Side-chain recognition between a nanobody and a FecR domain protein

The target was a FecR domain-containing protein from Candidatus Lambdaproteobacteria.

Target sequence: MRQLLTAFFGLVVTAQSVFAAPKIATLVLLDPVVQVIRSGKVLDIHKQETEIFGSDRIETGPEGKAKLAFENGDVVYLGPNSAVDLSAEQGKEAMKIDLNLTGKLRALVNRRPDRSFQVRTVNAVVGVKGTDFVVEEAASQTRVATFNGLVALASAQNGQSVDVPAGKQGAISPSGEVMPLTEIAGDILSGVEIAGKKLSIEEAAGSKVAP

Starting nanobody, numbered sequentially along the chain: QVQLVESGGGLVQAGGSLRLSCAVSGRTSDIRTYGWFRQAPGKEREFVAGINVAVDRTYVADSAKGRFTISRDNAKNSVYLQMDSLKPEDTALYYCAAVERSTGTYGFRPEDFYYWGQGTQVTVSS

Predicted complex (target, then binder):
């Protein structure tokens, strides 16, 4: 029979989204203006915690704040007026987690070789290995502030890149240009503050690992 | 410190395929980008494809889009260029190149790369 009728209907997309996307995180509502969109539909969220699967989208309103606690031990805080599209797949050596961000997030990512964690914005790709950092996208500008570790910041347009070490901030301009590193802006933590100083995710998770 | 050795070049008919390999040895933990470049007789060395391993992204020159694919195998310390739908215009000496992480801004120009292989010849007959 002709390929047209069987290959392209929504069944393929719907089946793959529901079945191929394992649970990857637990969403914790820090403020209640938070939505989860799954397979194009807004979920009816009644609980403080919600299971999150690959290909889910999380949106926060003007006073919305959320925490994503990932199965691999990584933690992401999503600030107000933000959205993230998740993509997760099990690779050969590591689980690959991609977050497509509008707005602001803060991530605490472990220094483990069995993980690949990236944040993408409209004009930048942010690659990390064992870091505490903030990414903010606003008006097609991307800013990255590194609090611990080393963050790779690359322009999605031209592939230029820079490494952003702890204590520094990098940016990709709306035109896709890599800007010179600066000191961390005082406002970068707004909306993504974490109460008190915390141990790294790896240090905290280490007490749970069996010998 | 880092050595690059290309292989897999040769003579191929137009429309055919060829896979180039770049064996990477030495201290590679600080490499941020691998690239493939080519130089035809009488022409400047030009970018073909690159992979930024720090952000796990690939880039392909417009002349090669849809035909060439760069990939990397960590276990084998190798970088590959799969070349499909080859044209006589693809005839050139192909080089593997690499550059380390730095806080400076960098892209895909030949001067952005520090380590270079010896090159492998690709000849596409019509």
């Amino acid at each position: 029979m002709r390929q047209l009728l069987t290959a392209f209907f929504g069944l393929v997309v719907t089946a793959q989204s529901v079945f191929a996307a394992p649970k990857i995180a637990t969403l914790v509502l820090l403020d209640p203006v938070v939505q989860v969109i799954r397979s194009g539909k807004v979920l009816d969220i009644h609980k403080q915690e919600t299971e999150i699967f690959g290909s889910d989208r999380i949106e926060t309103g003007p006073e919305g704040k959320a925490k994503l606690a990932f199965e691999n031990g990584d933690v992401v805080y999503l600030g107000p007026n933000s959205a993230v599209d998740l993509s997760a797949e099990q690779g050969k050596e590591a689980m690959k987690i991609d977050l497509n961000l509008t707005g602001k997030l803060r991530a605490l990512v472990n220094r483990r070789p069995d993980r690949s964690f990236q944040v993408r914005t409209v004009n930048a790709v942010v690659g990390v290995k064992g870091t505490d950092f903030v990414v903010e996208e606003a008006a097609s500008q991307t800013r990255v502030a590194t609090f611990n570790g080393l963050v790779a910041l690359a322009s999605a347009q031209n592939g230029q890149s820079v490494d952003v070490p702890a204590g520094k901030q990098g940016a990709i301009s709306p035109s896709g240009e890599v800007m010179p590193l600066t000191e961390i802006a005082g406002d970068i933590l707004s909306g993504v503050e974490i109460a008190g100083k915390k141990l790294s995710i790896e240090e905290a998770a280490g007490s749970k690992v069996a010998p | 410190q880092v050595q690059l050795v290309e292989s897999g070049g040769g003579l191929v008919q137009a429309g055919g395929s060829l896979r180039l390999s770049c064996a990477v040895s030495g201290r590679t933990s600080d490499i941020r980008t691998y690239g493939w470049f080519r130089q035809a007789p009488g022409k400047e060395r030009e970018f073909v494809a690159g992979i930024n391993v720090a952000v796990d992204r690939t880039y392909v020159a417009d002349s090669a889009k849809g035909r060439f694919t760069i990939s990397r195998d960590n276990a084998k310390n190798s970088v590959y260029l799969q070349m499909d739908s080859l044209k006589p215009e693809d005839t050139a000496l192909y080089y593997c190149a690499a550059v380390e992480r730095s806080t400076g801004t960098y892209g895909f120009r030949p001067e952005d790369f520090y380590y270079w292989g010896q090159g492998t010849q690709v000849t596409v007959s019509s």

All structures and outcomes described here were computed predictions, and none was checked by experiment.

1. The first candidate changed the binder's Tyr59 to Met, Thr103 to Pro and Gly104 to Gln. Its predicted affinity was lower than that of the starting design, which remained the reference. Tyr59 in CDR2 had rested on target Gly159, while the CDR3 residues 103 and 104 had skimmed the target strand from Ser161 to Asp163. The candidate could not be placed reliably on the target, and no single change could be blamed.

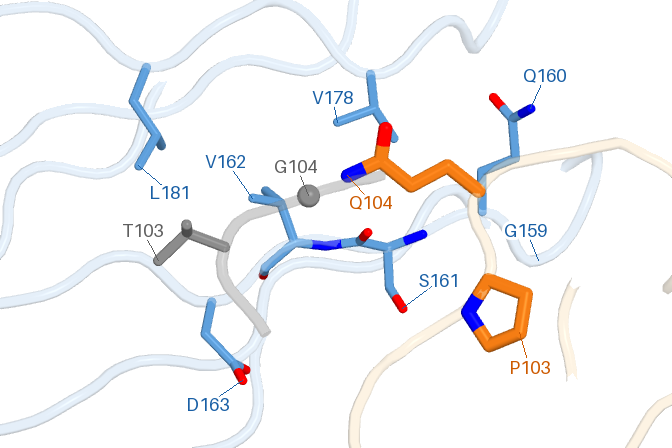
Thr103 to Pro and Gly104 to Gln, overlaid on the reference pose near target Ser161, Val162 and Asp163, with old side chains gray, new ones orange and target residues blue. Dashes in these pictures mark polar contacts in a single prediction; a bond that most other predictions lack is treated as absent in the text.

2. Changing Tyr59 to Thr, Thr103 to Asp and Tyr106 to Ala was predicted to be deleterious. Binder Tyr106 had lain against target Ser161 and hydrogen-bonded to it, including backbone to backbone. Removing the ring may have loosened this pairing, but the changes came together and gave no dependable model.

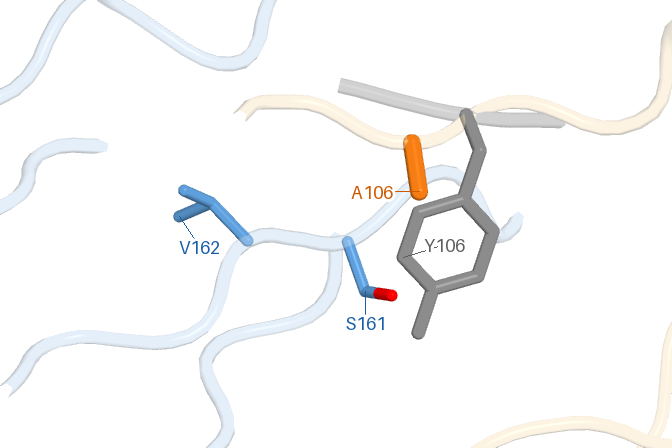
Tyr106 to Ala, beside target Ser161 and Val162.

3. With Asn52 changed to Leu, the nanobody was expected to be a weaker binder. This CDR2 asparagine had hydrogen-bonded to target Ser161, which a leucine side chain cannot do. The loss of polarity was a plausible cause, although the new binding geometry was uncertain.

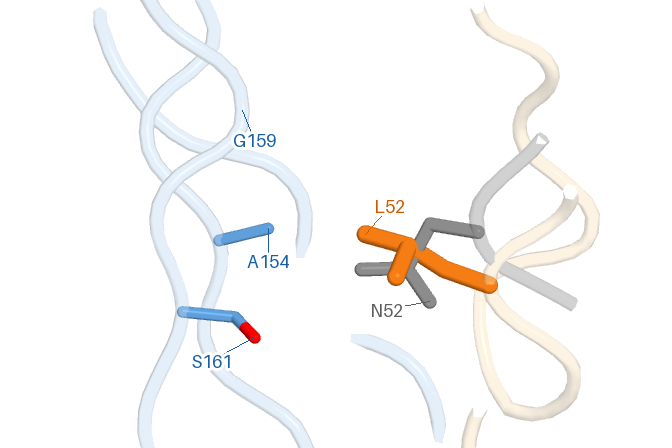
Asn52 to Leu, near target Ala154, Gly159 and Ser161.

4. Phe108 to Leu was predicted to stabilize the complex, and this candidate became the reference. Both CDR3 side chains sat against target Gly159, and binder Tyr59 gained a hydrogen bond to the backbone of target Ser155. Glycine leaves its backbone exposed, and the smaller leucine may have let the binder settle more comfortably against that loop.

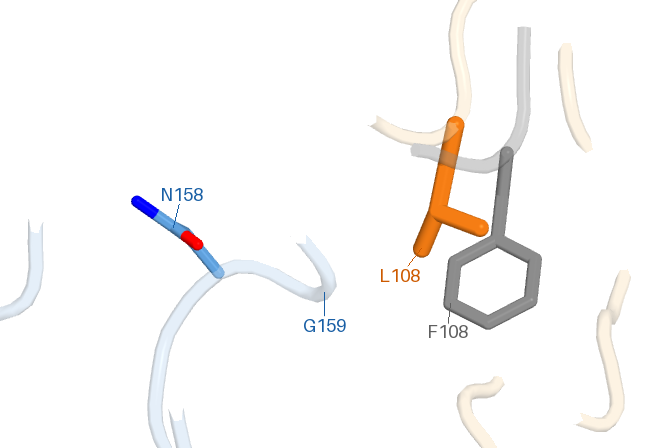
Phe108 to Leu, beside target Asn158 and Gly159.

5. After Val55 to Ile, predicted affinity was far lower. The CDR2 valine had nestled among target Val125, Ala152 and Ala154, with its backbone hydrogen-bonded to target Gln118. Isoleucine adds only a methylene group, yet no convincing complex emerged, suggesting that this nonpolar patch had little spare room.

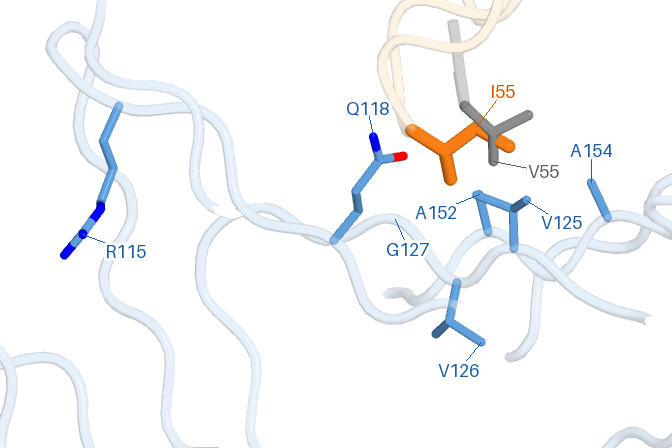
Val55 to Ile, among target Gln118, Val125, Ala152 and Ala154.

6. The candidate with Thr105 changed to Val was far superior by the score and became the reference. In CDR3, threonine had contacted target Gln160 and Val178, whereas valine lay against target Val162 and Val178. Exchanging a hydroxyl for a methyl preserves the branched shape, so the gain probably came from giving these nonpolar neighbours a nonpolar partner.

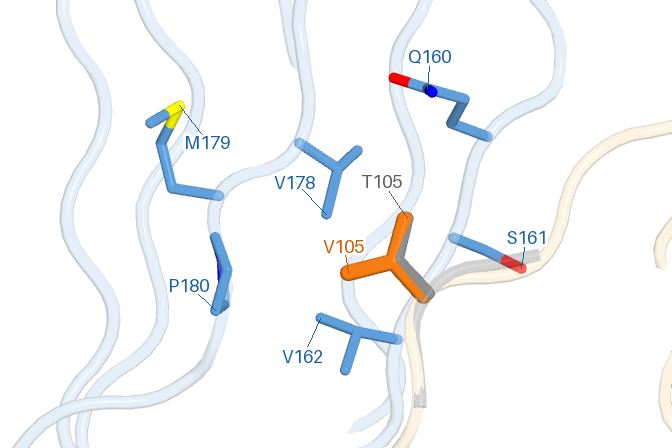
Thr105 to Val, near target Gln160, Val162 and Val178.

7. Ala54 to Ile was predicted to be beneficial and was carried forward. The CDR2 alanine had only grazed target Gly127 and Ala152, while isoleucine reached far enough to pack against Ala152. Binder Val55 lost its own contact with that residue, and a hydrogen bond from the backbone of binder Ser102 to target Asp163 disappeared. The added hydrophobic cover apparently outweighed these losses.

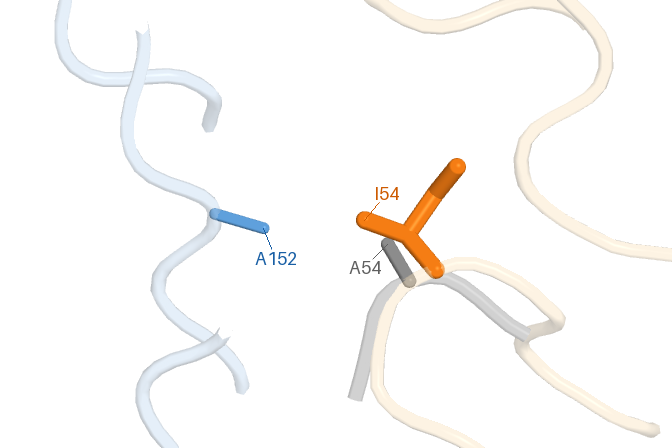
Ala54 to Ile, beside target Ala152.

8. Ser102 to Thr gave a candidate inferior to the reference by the score. With either residue, this CDR3 position formed a main-chain hydrogen bond with the backbone of target Asp163. The contacts did not explain the decline.

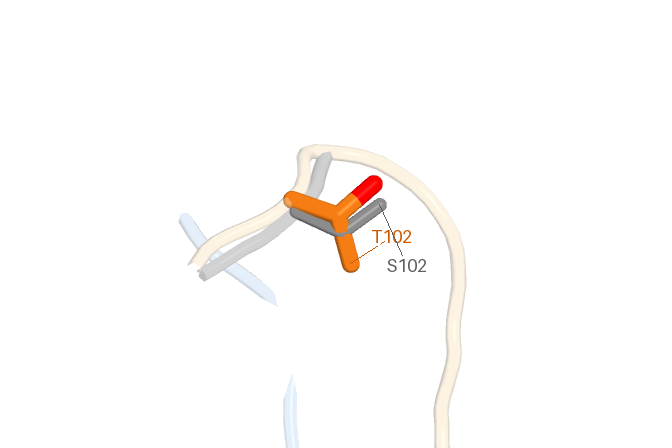
Ser102 to Thr, with no target residue close enough to be drawn.

9. Gly107 to Tyr was predicted to destabilize the complex severely. The CDR3 glycine had brushed target Gly159 and Gln160, and tyrosine leaned on Gln160. Contacts also appeared elsewhere, including a salt bridge from binder Arg32 to target Asp163, so lost interactions did not account for the result. The loop may have needed glycine's small size or backbone freedom.

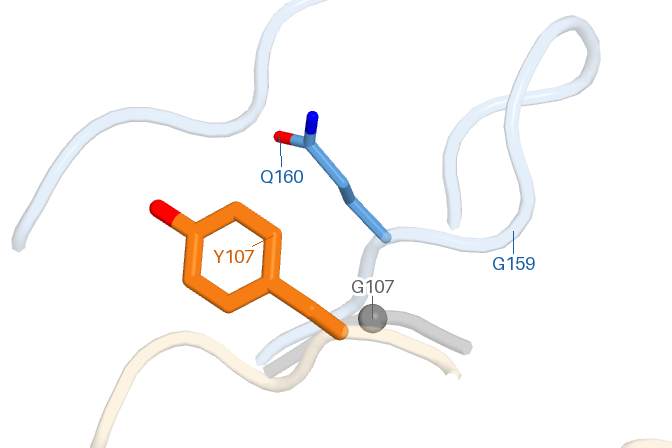
Gly107 to Tyr, beside target Gly159 and Gln160.

10. Changing Val105 to Phe was expected to yield a much weaker binder. In the reference, valine fitted against target Gln160, Val162 and Val178, but with phenylalanine no binding arrangement could be assigned with confidence. The ring, although hydrophobic, was probably too bulky for the site.

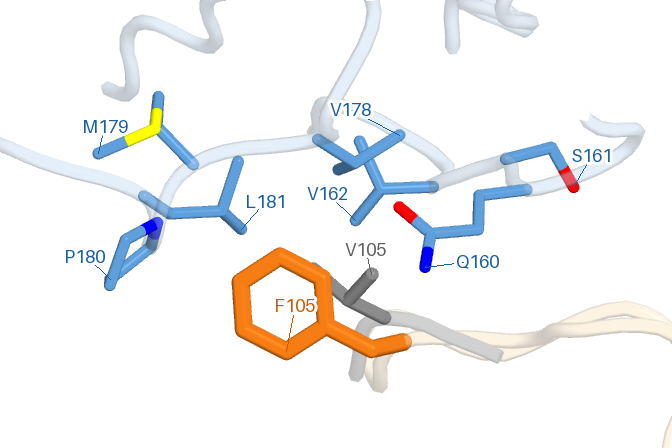
Val105 to Phe, near target Gln160, Val162 and Val178.

11. This candidate combined Asn52 to Asp, Asp56 to Phe and Ser102 to Thr. Its predicted affinity was higher, and it became the reference. Binder Asn52 had by now only marginal contact with target Ala154 and Ser161, and aspartate was similarly peripheral. In CDR2, Asp56 had scarcely reached target Gln118, whereas phenylalanine rested on target Ser116. Binder Thr102 kept the main-chain pairing with target Asp163 and added further hydrogen bonding to it. In CDR1, Arg32 exchanged its hydrogen bond to target Ser161 for bonds to the target backbone at Leu153 and Val162, and packed against target Ala152. Binder Val55 lost contact with target Ala154, and binder Arg57 its bond to target Ala156. No change could be credited alone, and Ser102 to Thr had been unfavorable by itself.

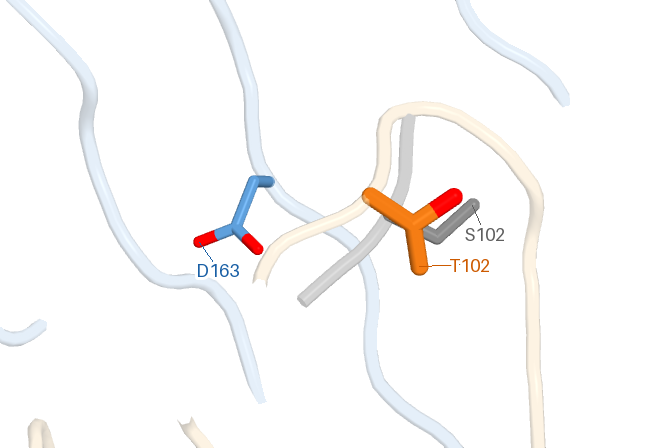
Ser102 to Thr, beside target Asp163.

12. Phe56 to Ser was predicted to be strongly deleterious. Serine hydrogen-bonded to target Gln118 but gave up the packing on target Ser116. Binder Arg57 shifted its backbone partner from target Ser155 to Ala156 and approached the like charge of target Arg120, while binder Arg101 and Thr102 lost hydrogen bonding to target Leu150 and Asp163, respectively. The ring may therefore have helped to orient the whole interface.

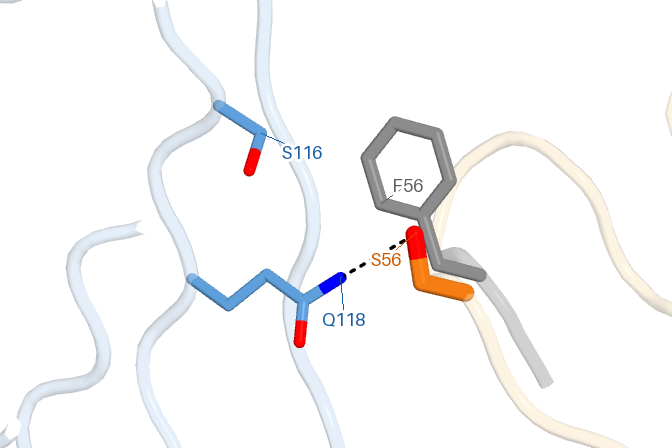
Phe56 to Ser, beside target Ser116 and Gln118.

13. Together, Ile54 to Leu, Tyr59 to Leu and Arg101 to Tyr left predicted affinity far lower. Binder Ile54 had covered target Ala152, and binder Tyr59 target Gly159. Arg101 in CDR3 had lain along target Leu150 and Asp163, hydrogen-bonding to the backbone of the former and forming a salt bridge with the latter. Tyrosine cannot supply that charge, but without a trustworthy structure or separate changes, the cause remained open.

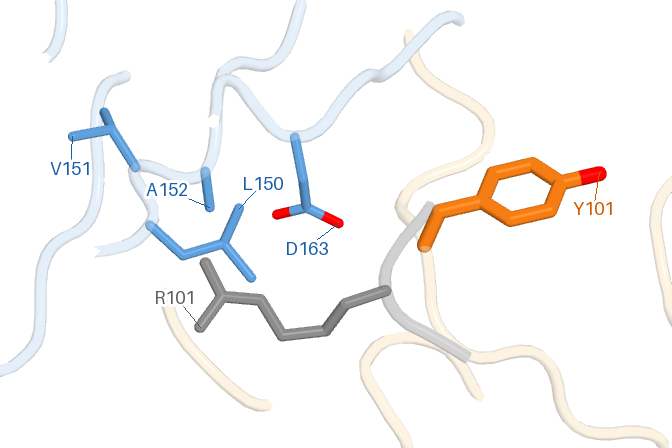
Arg101 to Tyr, overlaid on the reference pose near target Leu150 and Asp163.

14. The candidate bearing Val105 to Tyr was far inferior by the score. Tyrosine retained valine's contacts with target Val162 and Val178, left target Gln160 and extended to target Met179 and Pro180. The longer reach did not help. Taken with the threonine and phenylalanine results, this suggested a site suited to a side chain both compact and nonpolar.

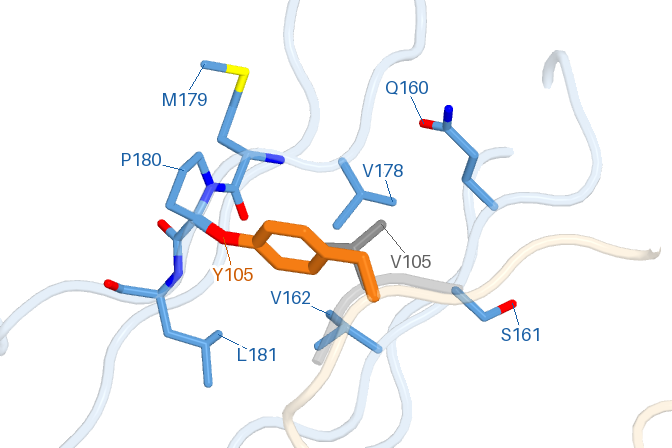
Val105 to Tyr, near target Val162, Val178, Met179 and Pro180.

15. Leu108 to Tyr was predicted to destabilize the complex. Tyrosine still lay on target Gly159, but binder Arg57 lost its hydrogen bond to the backbone of target Ser155 and came near target Arg120, where repulsion was likely. Since leucine had also outperformed phenylalanine, an aromatic ring here seemed to seat the binder less well.

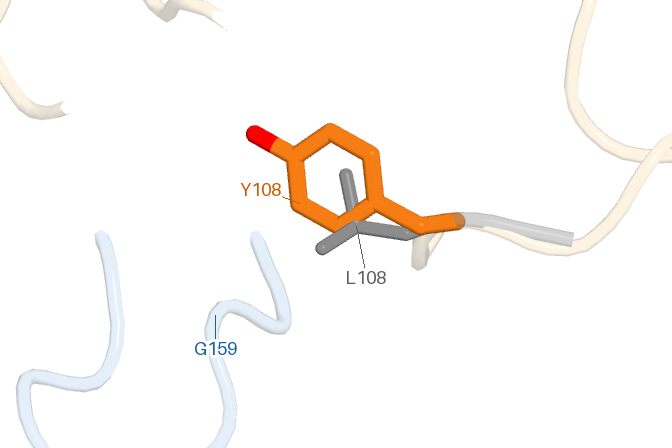
Leu108 to Tyr, beside target Gly159.

16. With Arg101 changed to Leu, the nanobody was expected to be a far weaker binder. Leucine preserved the packing against target Leu150 and Asp163, but neither the hydrogen bond to the Leu150 backbone nor the salt bridge to Asp163. New contacts from binder Ser29 and Ile54 to target Lys129 did not compensate. Arginine's value thus appeared to lie mainly in its charged, hydrogen-bonding tip.

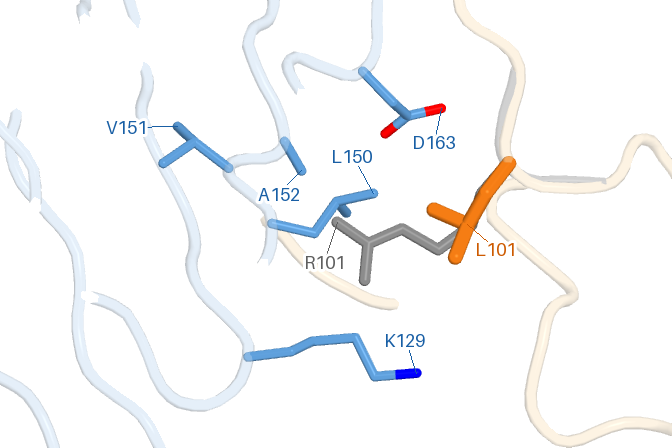
Arg101 to Leu, near target Lys129, Leu150 and Asp163.

The best design overall was candidate 11, with a predicted affinity far higher than that of the starting nanobody and a confidently modelled interface. It carried Asn52 to Asp, Ala54 to Ile, Asp56 to Phe, Ser102 to Thr, Thr105 to Val and Phe108 to Leu.

Final sequence: QVQLVESGGGLVQAGGSLRLSCAVSGRTSDIRTYGWFRQAPGKEREFVAGIDVIVFRTYVADSAKGRFTISRDNAKNSVYLQMDSLKPEDTALYYCAAVERTTGVYGLRPEDFYYWGQGTQVTVSS

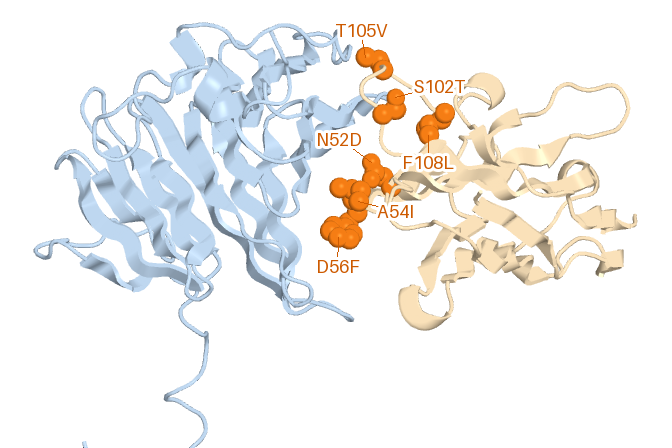
The whole final complex, with the target pale blue, the binder pale orange and the side chains that differ from the start as orange spheres.

Against this target, the predictions favored a CDR3 that paired its backbone, at positions 102 and 106, with the target strand at Asp163 and Ser161. Around that pairing they favored arginine at binder position 101 to meet target Asp163, compact nonpolar valine at 105 against target Val162 and Val178, glycine at 107, and leucine at 108 over target Gly159. Binder Arg32 also formed a salt bridge with target Asp163 in the final model, although it was never varied.

In CDR2, the predictions favored closely fitted hydrophobic side chains: isoleucine at 54 on target Ala152, valine at 55 on target Val125 and Ala152, and phenylalanine at 56 on target Ser116. Binder position 52 appeared to suit a small polar residue. The binder's tyrosines at 59 and 106 stayed in contact with the target, but were never tested singly.

The changes to avoid, by these predictions, were aromatic rings at binder positions 105, 107 and 108, extra bulk at 55, leucine at 52, serine in place of the ring at 56, and loss of the charge at 101. Matching size and polarity to each site appeared to matter more than adding contacts.